Q: What surface does the binder cover on this target, a recombinase domain-containing protein from Aquimarina?

A: It covers parts of two helices and their neighbouring loops, a patch rich in lysine and in hydroxyl-bearing side chains.

Q: The target sequence is: MIKPEERDSIIKIIGSKHVKKIQDHLSKNNITAPNNKPYSKTIISYILSGKRENEVIENAIIAFAHSKMLEKEKNQEIKDLLTKKHLRKT

The starting design, a 94-residue minibinder, is: NSEEEFYRMIEFLDSLDAESLKNMKVEDVIDDAWSVPPLNLEMAEISLKKVSRLYNILVENGLGSKKELEEFRNDIEMAEIFYKEELEAEKAKQ

This is the structural model for those sequences.
């Protein structure tokens, strides 16, 4: 079950349109409702809030947020290099 | 906080009409309608009224694709099921 503290972090990491982004991520990874239908925005929203439980979807949401966090950290590292050392070498 | 974000979302939904929706991407508006889930039964009831209102405006004015409206209707139906389940659970506590 996703806790409120975890939810707030996930939303901050994913950014705007987080429910749609999660829905697209699930579909892209073949995590679908019965008959290969995309999971509804409603169920994603409720799982994210901790009002419903689904371990597969919860783990996928956490993994998606983690990958986004790593992207942001990598981009920030690149930005730091660009502002401090991009002109010094080679 | 989450409660403030929810009521800000509700105020946004209340501001919508056929005129404003003609200048918006329906897909984005529907996404925003689900961005902050209700935290309790009172908020869930409010949310259902507002998303149902939005759905009716879209249908009555021919806004949004058939696929978008069908998915939105399905989302609303799921939320109605969840609301009824929570309402039954609350009754069982009394």
């Amino acid at each position: 079950m996703i806790k409120p503290e975890e939810r707030d972090s996930i939303i901050k990491i994913i950014g705007s349109k987080h429910v749609k982004k999660i829905q697209d991520h699930l579909s892209k990874n073949n995590i679908t409702a019965p008959n290969n239908k995309p999971y509804s925005k409603t169920i994603i929203s409720y799982i994210l809030s901790g009002k419903r439980e689904n371990e597969v979807i919860e783990n996928a949401i956490i993994a998606f947020a983690h990958s986004k966090m790593l992207e942001k950290e990598k981009n920030q590292e690149i930005k730091d290099l660009l502002t401090k050392k991009h002109l010094r070498k080679t | 906080n989450s409660e403030e974000e929810f009521y800000r979302m509700i105020e946004f939904l209340d501001s919508l009409d056929a005129e404003s929706l003609k200048n918006m991407k329906v897909e984005d508006v529907i996404d925003d309608a689900w961005s902050v889930p209700p935290l309790n039964l009172e908020m869930a009831e409010i949310s259902l009224k507002k998303v149902s209102r939005l759905y009716n405006i879209l249908v009555e004015n021919g806004l949004g694709s058939k696929k978008e409206l069908e998915e939105f209707r399905n989302d609303i139906e799921m939320a109605e099921i969840f609301y009824k389940e929570e309402l039954e659970a609350e009754k069982a506590k009394q």

How do they meet?

A: Binder E27, D31, E85 and E86 form salt bridges with target K20, K41, R52 and K51, respectively. Binder D75 hydrogen-bonds to target K41 and T42, while binder W34, P37, P38, M78 and F82 lie along that same target helix. All structures and binding effects here come from computational prediction, not laboratory measurement.

Q: What's the binding verdict on the binder mutant E27R+L39I+A79G+E85R?

A: Very unfavorable: much weaker predicted binding. No reliable bound arrangement emerges. E27 and E85 originally pair with target K20 and R52, so arginines plausibly turn attraction into repulsion. Glycine may also loosen its helix, but the effects can't be separated.

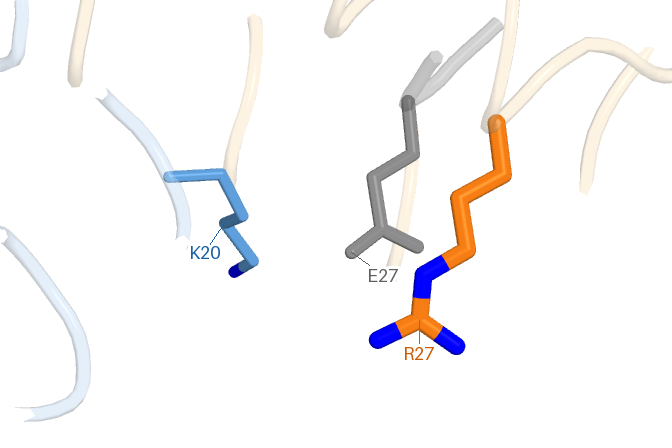
E27R is shown near target K20, with the old side chain gray, the new one orange and the target residue blue. Throughout, dashed lines are the polar contacts of just the one model drawn; the text follows the consensus of the predictions, so the two can differ.

Q: Is D32E+M78S harmful or helpful?

A: Harmful, the prediction suggests. The binder's placement becomes uncertain. D32 has no stable partner, whereas M78 rests on target T42, so losing that packing to a small serine is one possible cause.

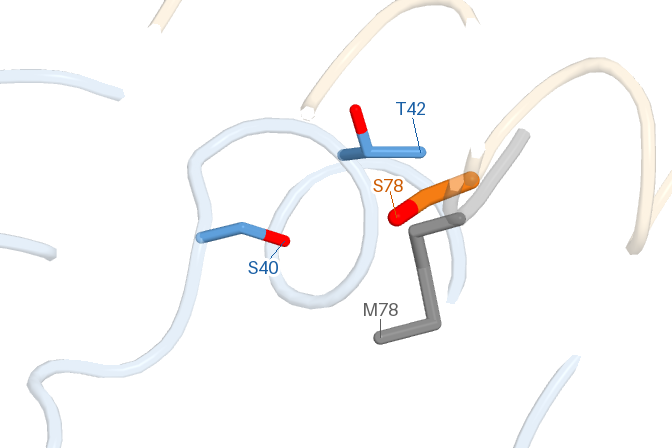
M78S is shown with target S40 and T42.

Q: W34D+P38W+L39Y+M78K: good idea or bad idea for binding?

A: Bad idea; predicted binding drops sharply. Beforehand, binder W34, P38 and M78 lean on target K41, Y46 and T42, respectively. The mutant has no dependable docked position, so I can only infer that the new charges and bulk disrupt this fit.

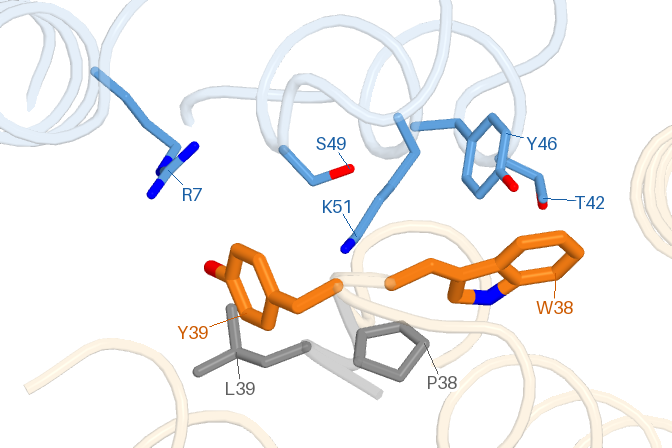
P38W and L39Y are shown with target R7, T42, Y46, S49 and K51.

Q: Summarise the binding consequence of W34F.

A: Enhanced binding is predicted, making this the best design so far. The smaller ring still rests on target K41, though the backbone hydrogen bond to target S45 goes. Binder D75 gains packing on target K41 and further hydrogen bonds to target T42, suggesting that phenylalanine lets it settle closer. W34F carries forward.

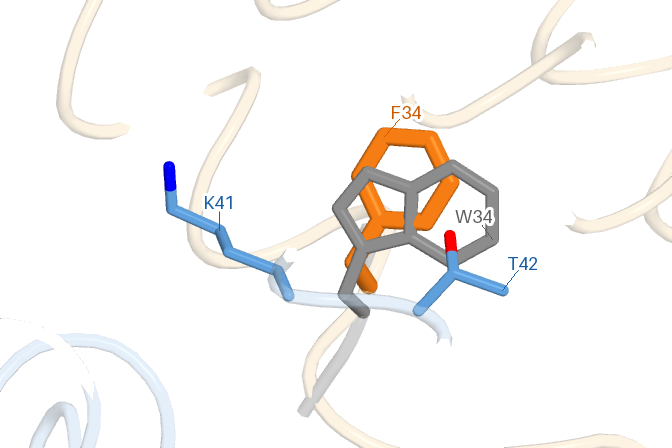
W34F is shown with target K41 and T42.

Q: True or false: adding F82I would outperform the best design so far.

A: False, the two are predicted to roughly tie, so F82 stays. Its ring touches target T42, I43, Y46 and R52. Isoleucine keeps only Y46, while binder L39 gains a backbone hydrogen bond to target K51. A smaller hydrophobic group apparently suffices.

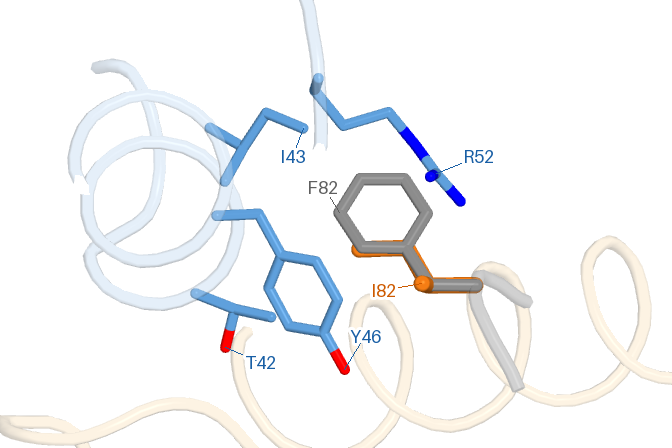
F82I is shown with target T42, I43, Y46 and R52.

Q: Is E27R+E86I something I'd regret ordering, binding-wise?

A: Probably; predicted binding gets far worse. E27 only grazes target K20 by now, but E86 forms salt bridges with target K51 and R52, which isoleucine cannot make. Removing acids beside a basic surface is a likely cause, though there is no trustworthy mutant complex to inspect.

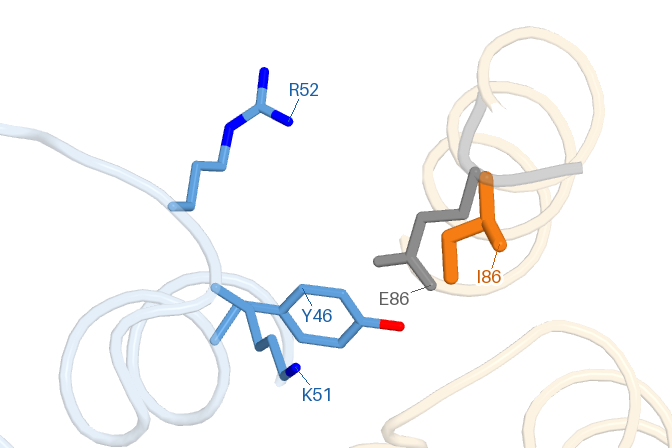
E86I is shown with target Y46, K51 and R52.

Q: What's the binding verdict on F82E?

A: Unfavorable: far weaker predicted binding. The binder finds no convincing placement. Since isoleucine is tolerated here, the likely problem is putting a charge against target I43 and Y46, where it would have to shed water. Even a basic target doesn't welcome acids everywhere.

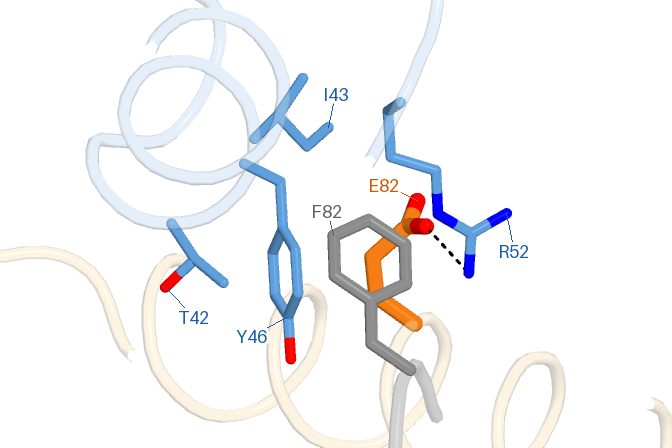
F82E is shown with target T42, I43, Y46 and R52.

Q: Is F34W+P37Y+D75N+F82I harmful or helpful?

A: Very harmful, by prediction. The new contacts can't be read reliably. F34W undoes an earlier gain, D75N alters a hydrogen-bonding side chain, and F82I alone is neutral. Binder P37 nestles against target S45, Y46 and S49, where tyrosine may not fit, but its share isn't isolated.

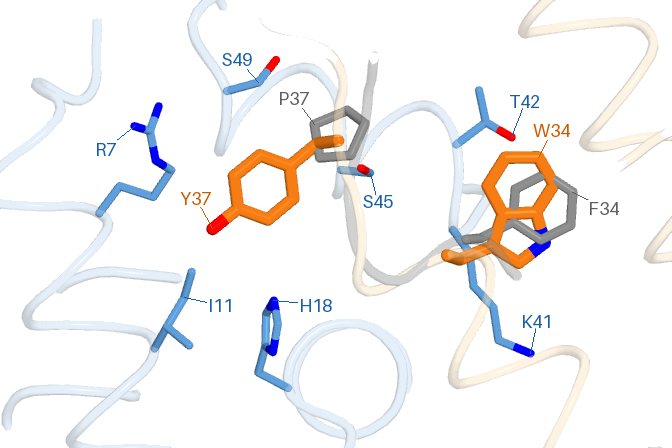
P37Y and F34W are shown with target residues including H18, K41, S45 and S49.

Q: S35T+N74Y: good idea or bad idea?

A: Good idea; predicted affinity rises, and both mutations join the best design so far. N74 has no lasting contact, whereas tyrosine reaches target K37 and S40. Threonine trades a backbone hydrogen bond with target H18 for light contact with target H18, V19 and S45. Binder D75 also gains a salt bridge to target K41. The ring's added packing is an appealing explanation, though neither mutation appears alone.

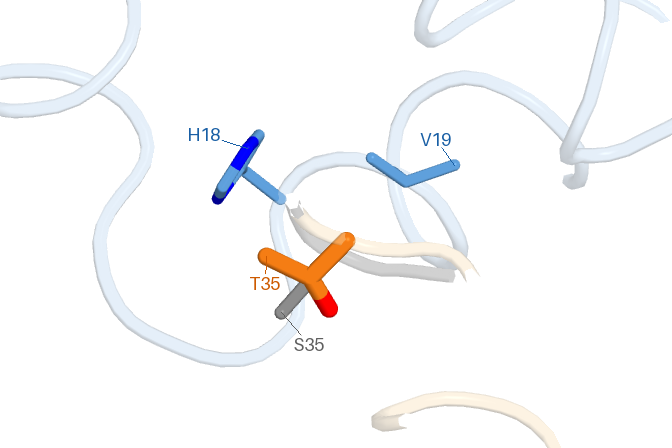
S35T is shown with target H18 and V19.

Q: Summarise what I30D+D75E+A79T+F82Q does to binding.

A: Greatly reduced binding is predicted. D30 gains a salt bridge to target K41, and T79 a hydrogen bond to target T42. However, the longer E75 reaches target Q23 and abandons T42, while polar Q82 keeps only target I43. The new contacts seemingly can't repay those losses.

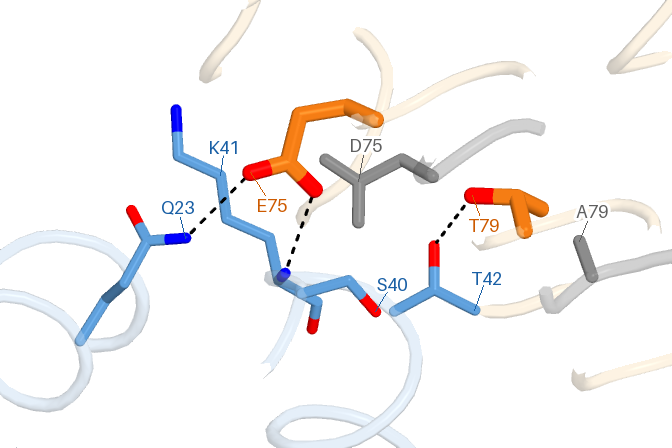
D75E and A79T are shown with target Q23, S40, K41 and T42.

Q: True or false: Y74F+A79E+E85R+E86S would beat the best design so far.

A: False, it is expected to underperform badly. The salt bridges from E85 and E86 vanish, and R85 puts a positive charge beside target R52. F74 also lets go of target K37, while E79 presses against target T42 and Y46. Poorer charge matching probably contributes.

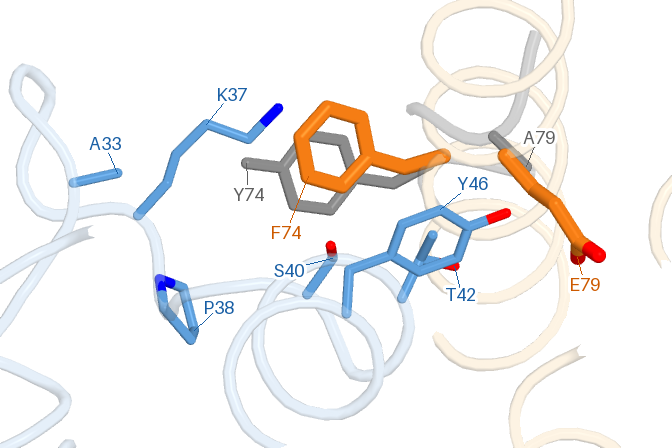
Y74F and A79E are shown with target residues including K37, S40, T42 and Y46.

Q: Would I regret ordering L39S?

A: Not really; predicted binding is about unchanged, and L39 stays. Either residue merely brushes target K51, so this loop side chain seems to matter little. A salt bridge appears between binder E27 and target K20 without evident benefit.

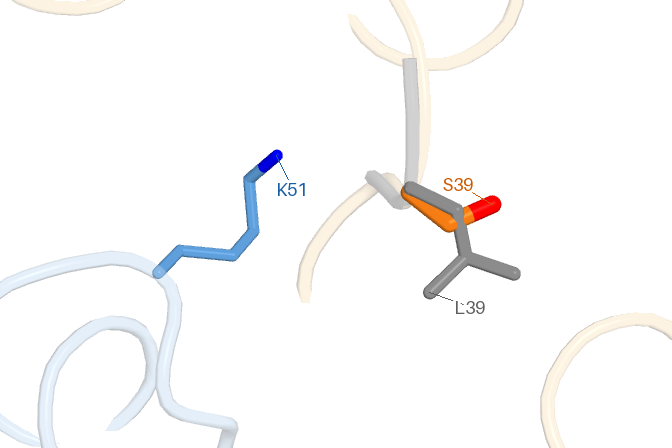
L39S is shown with target K51.

Q: What's the verdict on D75N+M78D+F82V+K91L?

A: Favorable: stronger predicted binding, so this becomes the best design so far. N75 keeps the hydrogen bonds to target K41 and T42, while binder E71 takes over the salt bridge to K41. Where M78 rests on target T42, D78 also touches target I43 and hydrogen-bonds to target S40. An aspartate may suit this spot because a target helix begins there, and helix starts favor negative charge. V82 retains target Y46, and position 91 has no regular partner before or after. The credit belongs to the group.

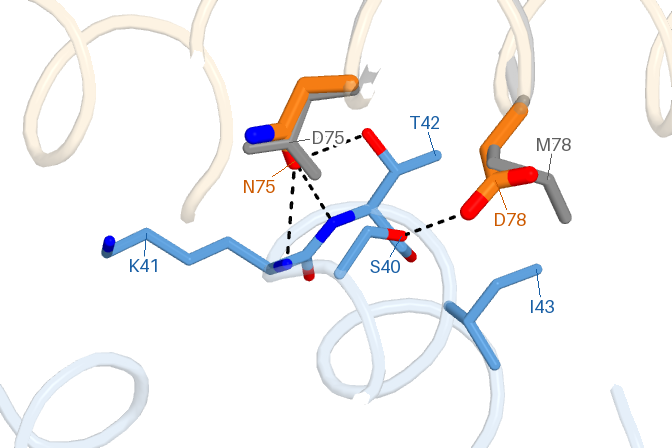
D75N and M78D are shown with target S40, K41, T42 and I43.

Q: Is E27D+Y74N+N75D+D78M harmful or helpful?

A: Strongly harmful, according to the prediction. Removing Y74 loses packing on target K37 and S40 and a hydrogen bond to the backbone of target P38. M78 still packs but loses the hydrogen bond to target S40. D27 and D75 pair with target K17 and K41, apparently too little compensation, and binder E71 loses its salt bridge.

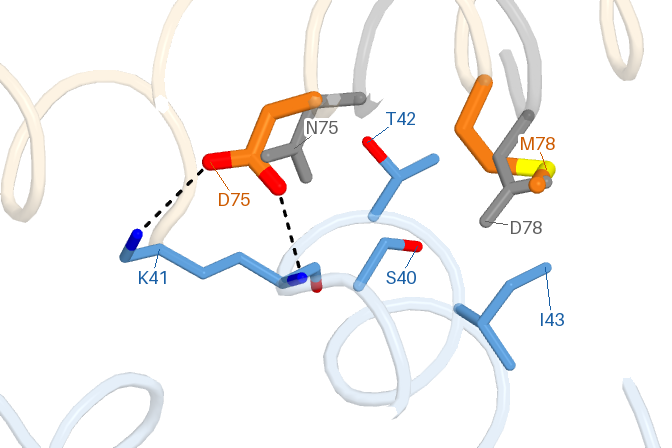
N75D and D78M are shown with target S40, K41, T42 and I43.

Q: F34V+E85S: good idea or bad idea for binding?

A: Bad idea; modelled binding drops. Valine sits against target K41, which F34 now only skims, but serine gives up the salt bridge to target R52. That lost charge pair is the likelier cause, although the mutations aren't separated.

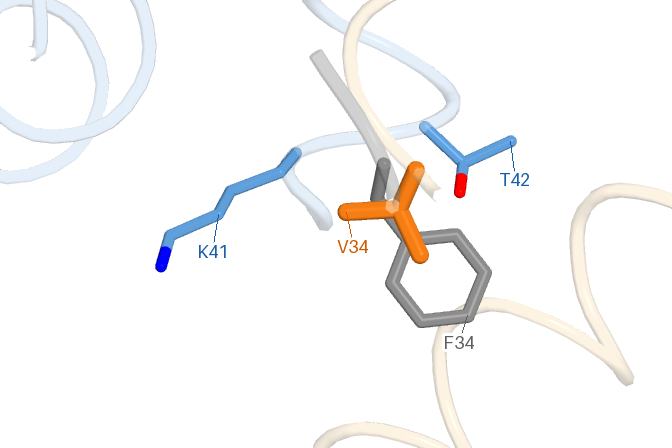
F34V is shown with target K41 and T42.

Q: Summarise the binding consequence of L39M.

A: Essentially unaltered binding is predicted, so leucine stays. Both residues hydrogen-bond to target K51 through their backbone, which fits the indifference to serine here too.

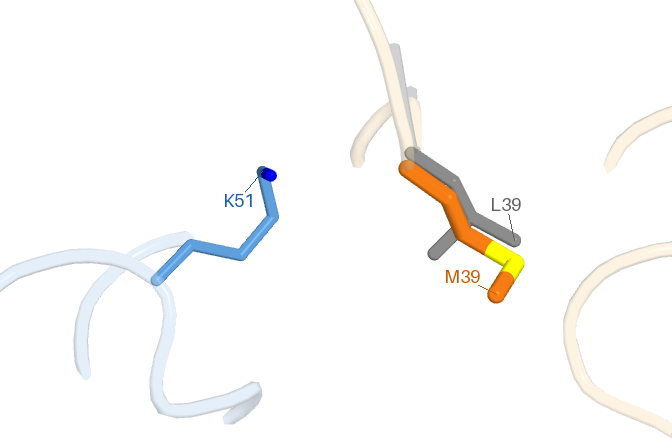
L39M is shown with target K51.

Q: Which design comes out best overall?

A: The one carrying W34F+S35T+N74Y+D75N+M78D+F82V+K91L. It is predicted to bind far better than the start, with a confidently modelled interface.

Its sequence is: NSEEEFYRMIEFLDSLDAESLKNMKVEDVIDDAFTVPPLNLEMAEISLKKVSRLYNILVENGLGSKKELEEFRYNIEDAEIVYKEELEAELAKQ

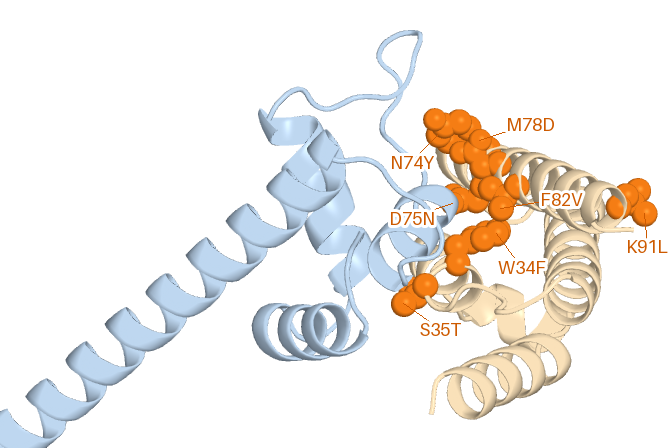
The whole final complex shows the target in pale blue and the binder in pale orange, with side chains that differ from the start as orange spheres.

Q: What does this target want from a binder?

A: The predictions favor short hydrogen-bonding side chains, binder N75 and D78, facing target S40 to I43, with binder Y74 reaching the adjoining loop. These choices arrive with other mutations, so their individual worth is inferred.

They also favor modest nonpolar packing: phenylalanine over tryptophan at binder position 34, prolines retained at 37 and 38, and a hydrophobic residue at 82 against target Y46. Binder T35 rests on target V19, while position 39 tolerates serine or methionine. Around these, acids meet the target's positive charges: binder D28 with K17, D31 and E71 with K41, E85 with R52, and E86 with K51.

The clearest thing to avoid is glutamate at binder position 82. On the evidence of combined mutations, the predictions also disfavor removing the acids at 85 and 86, placing arginine at 27, or replacing the loop prolines with large aromatic rings.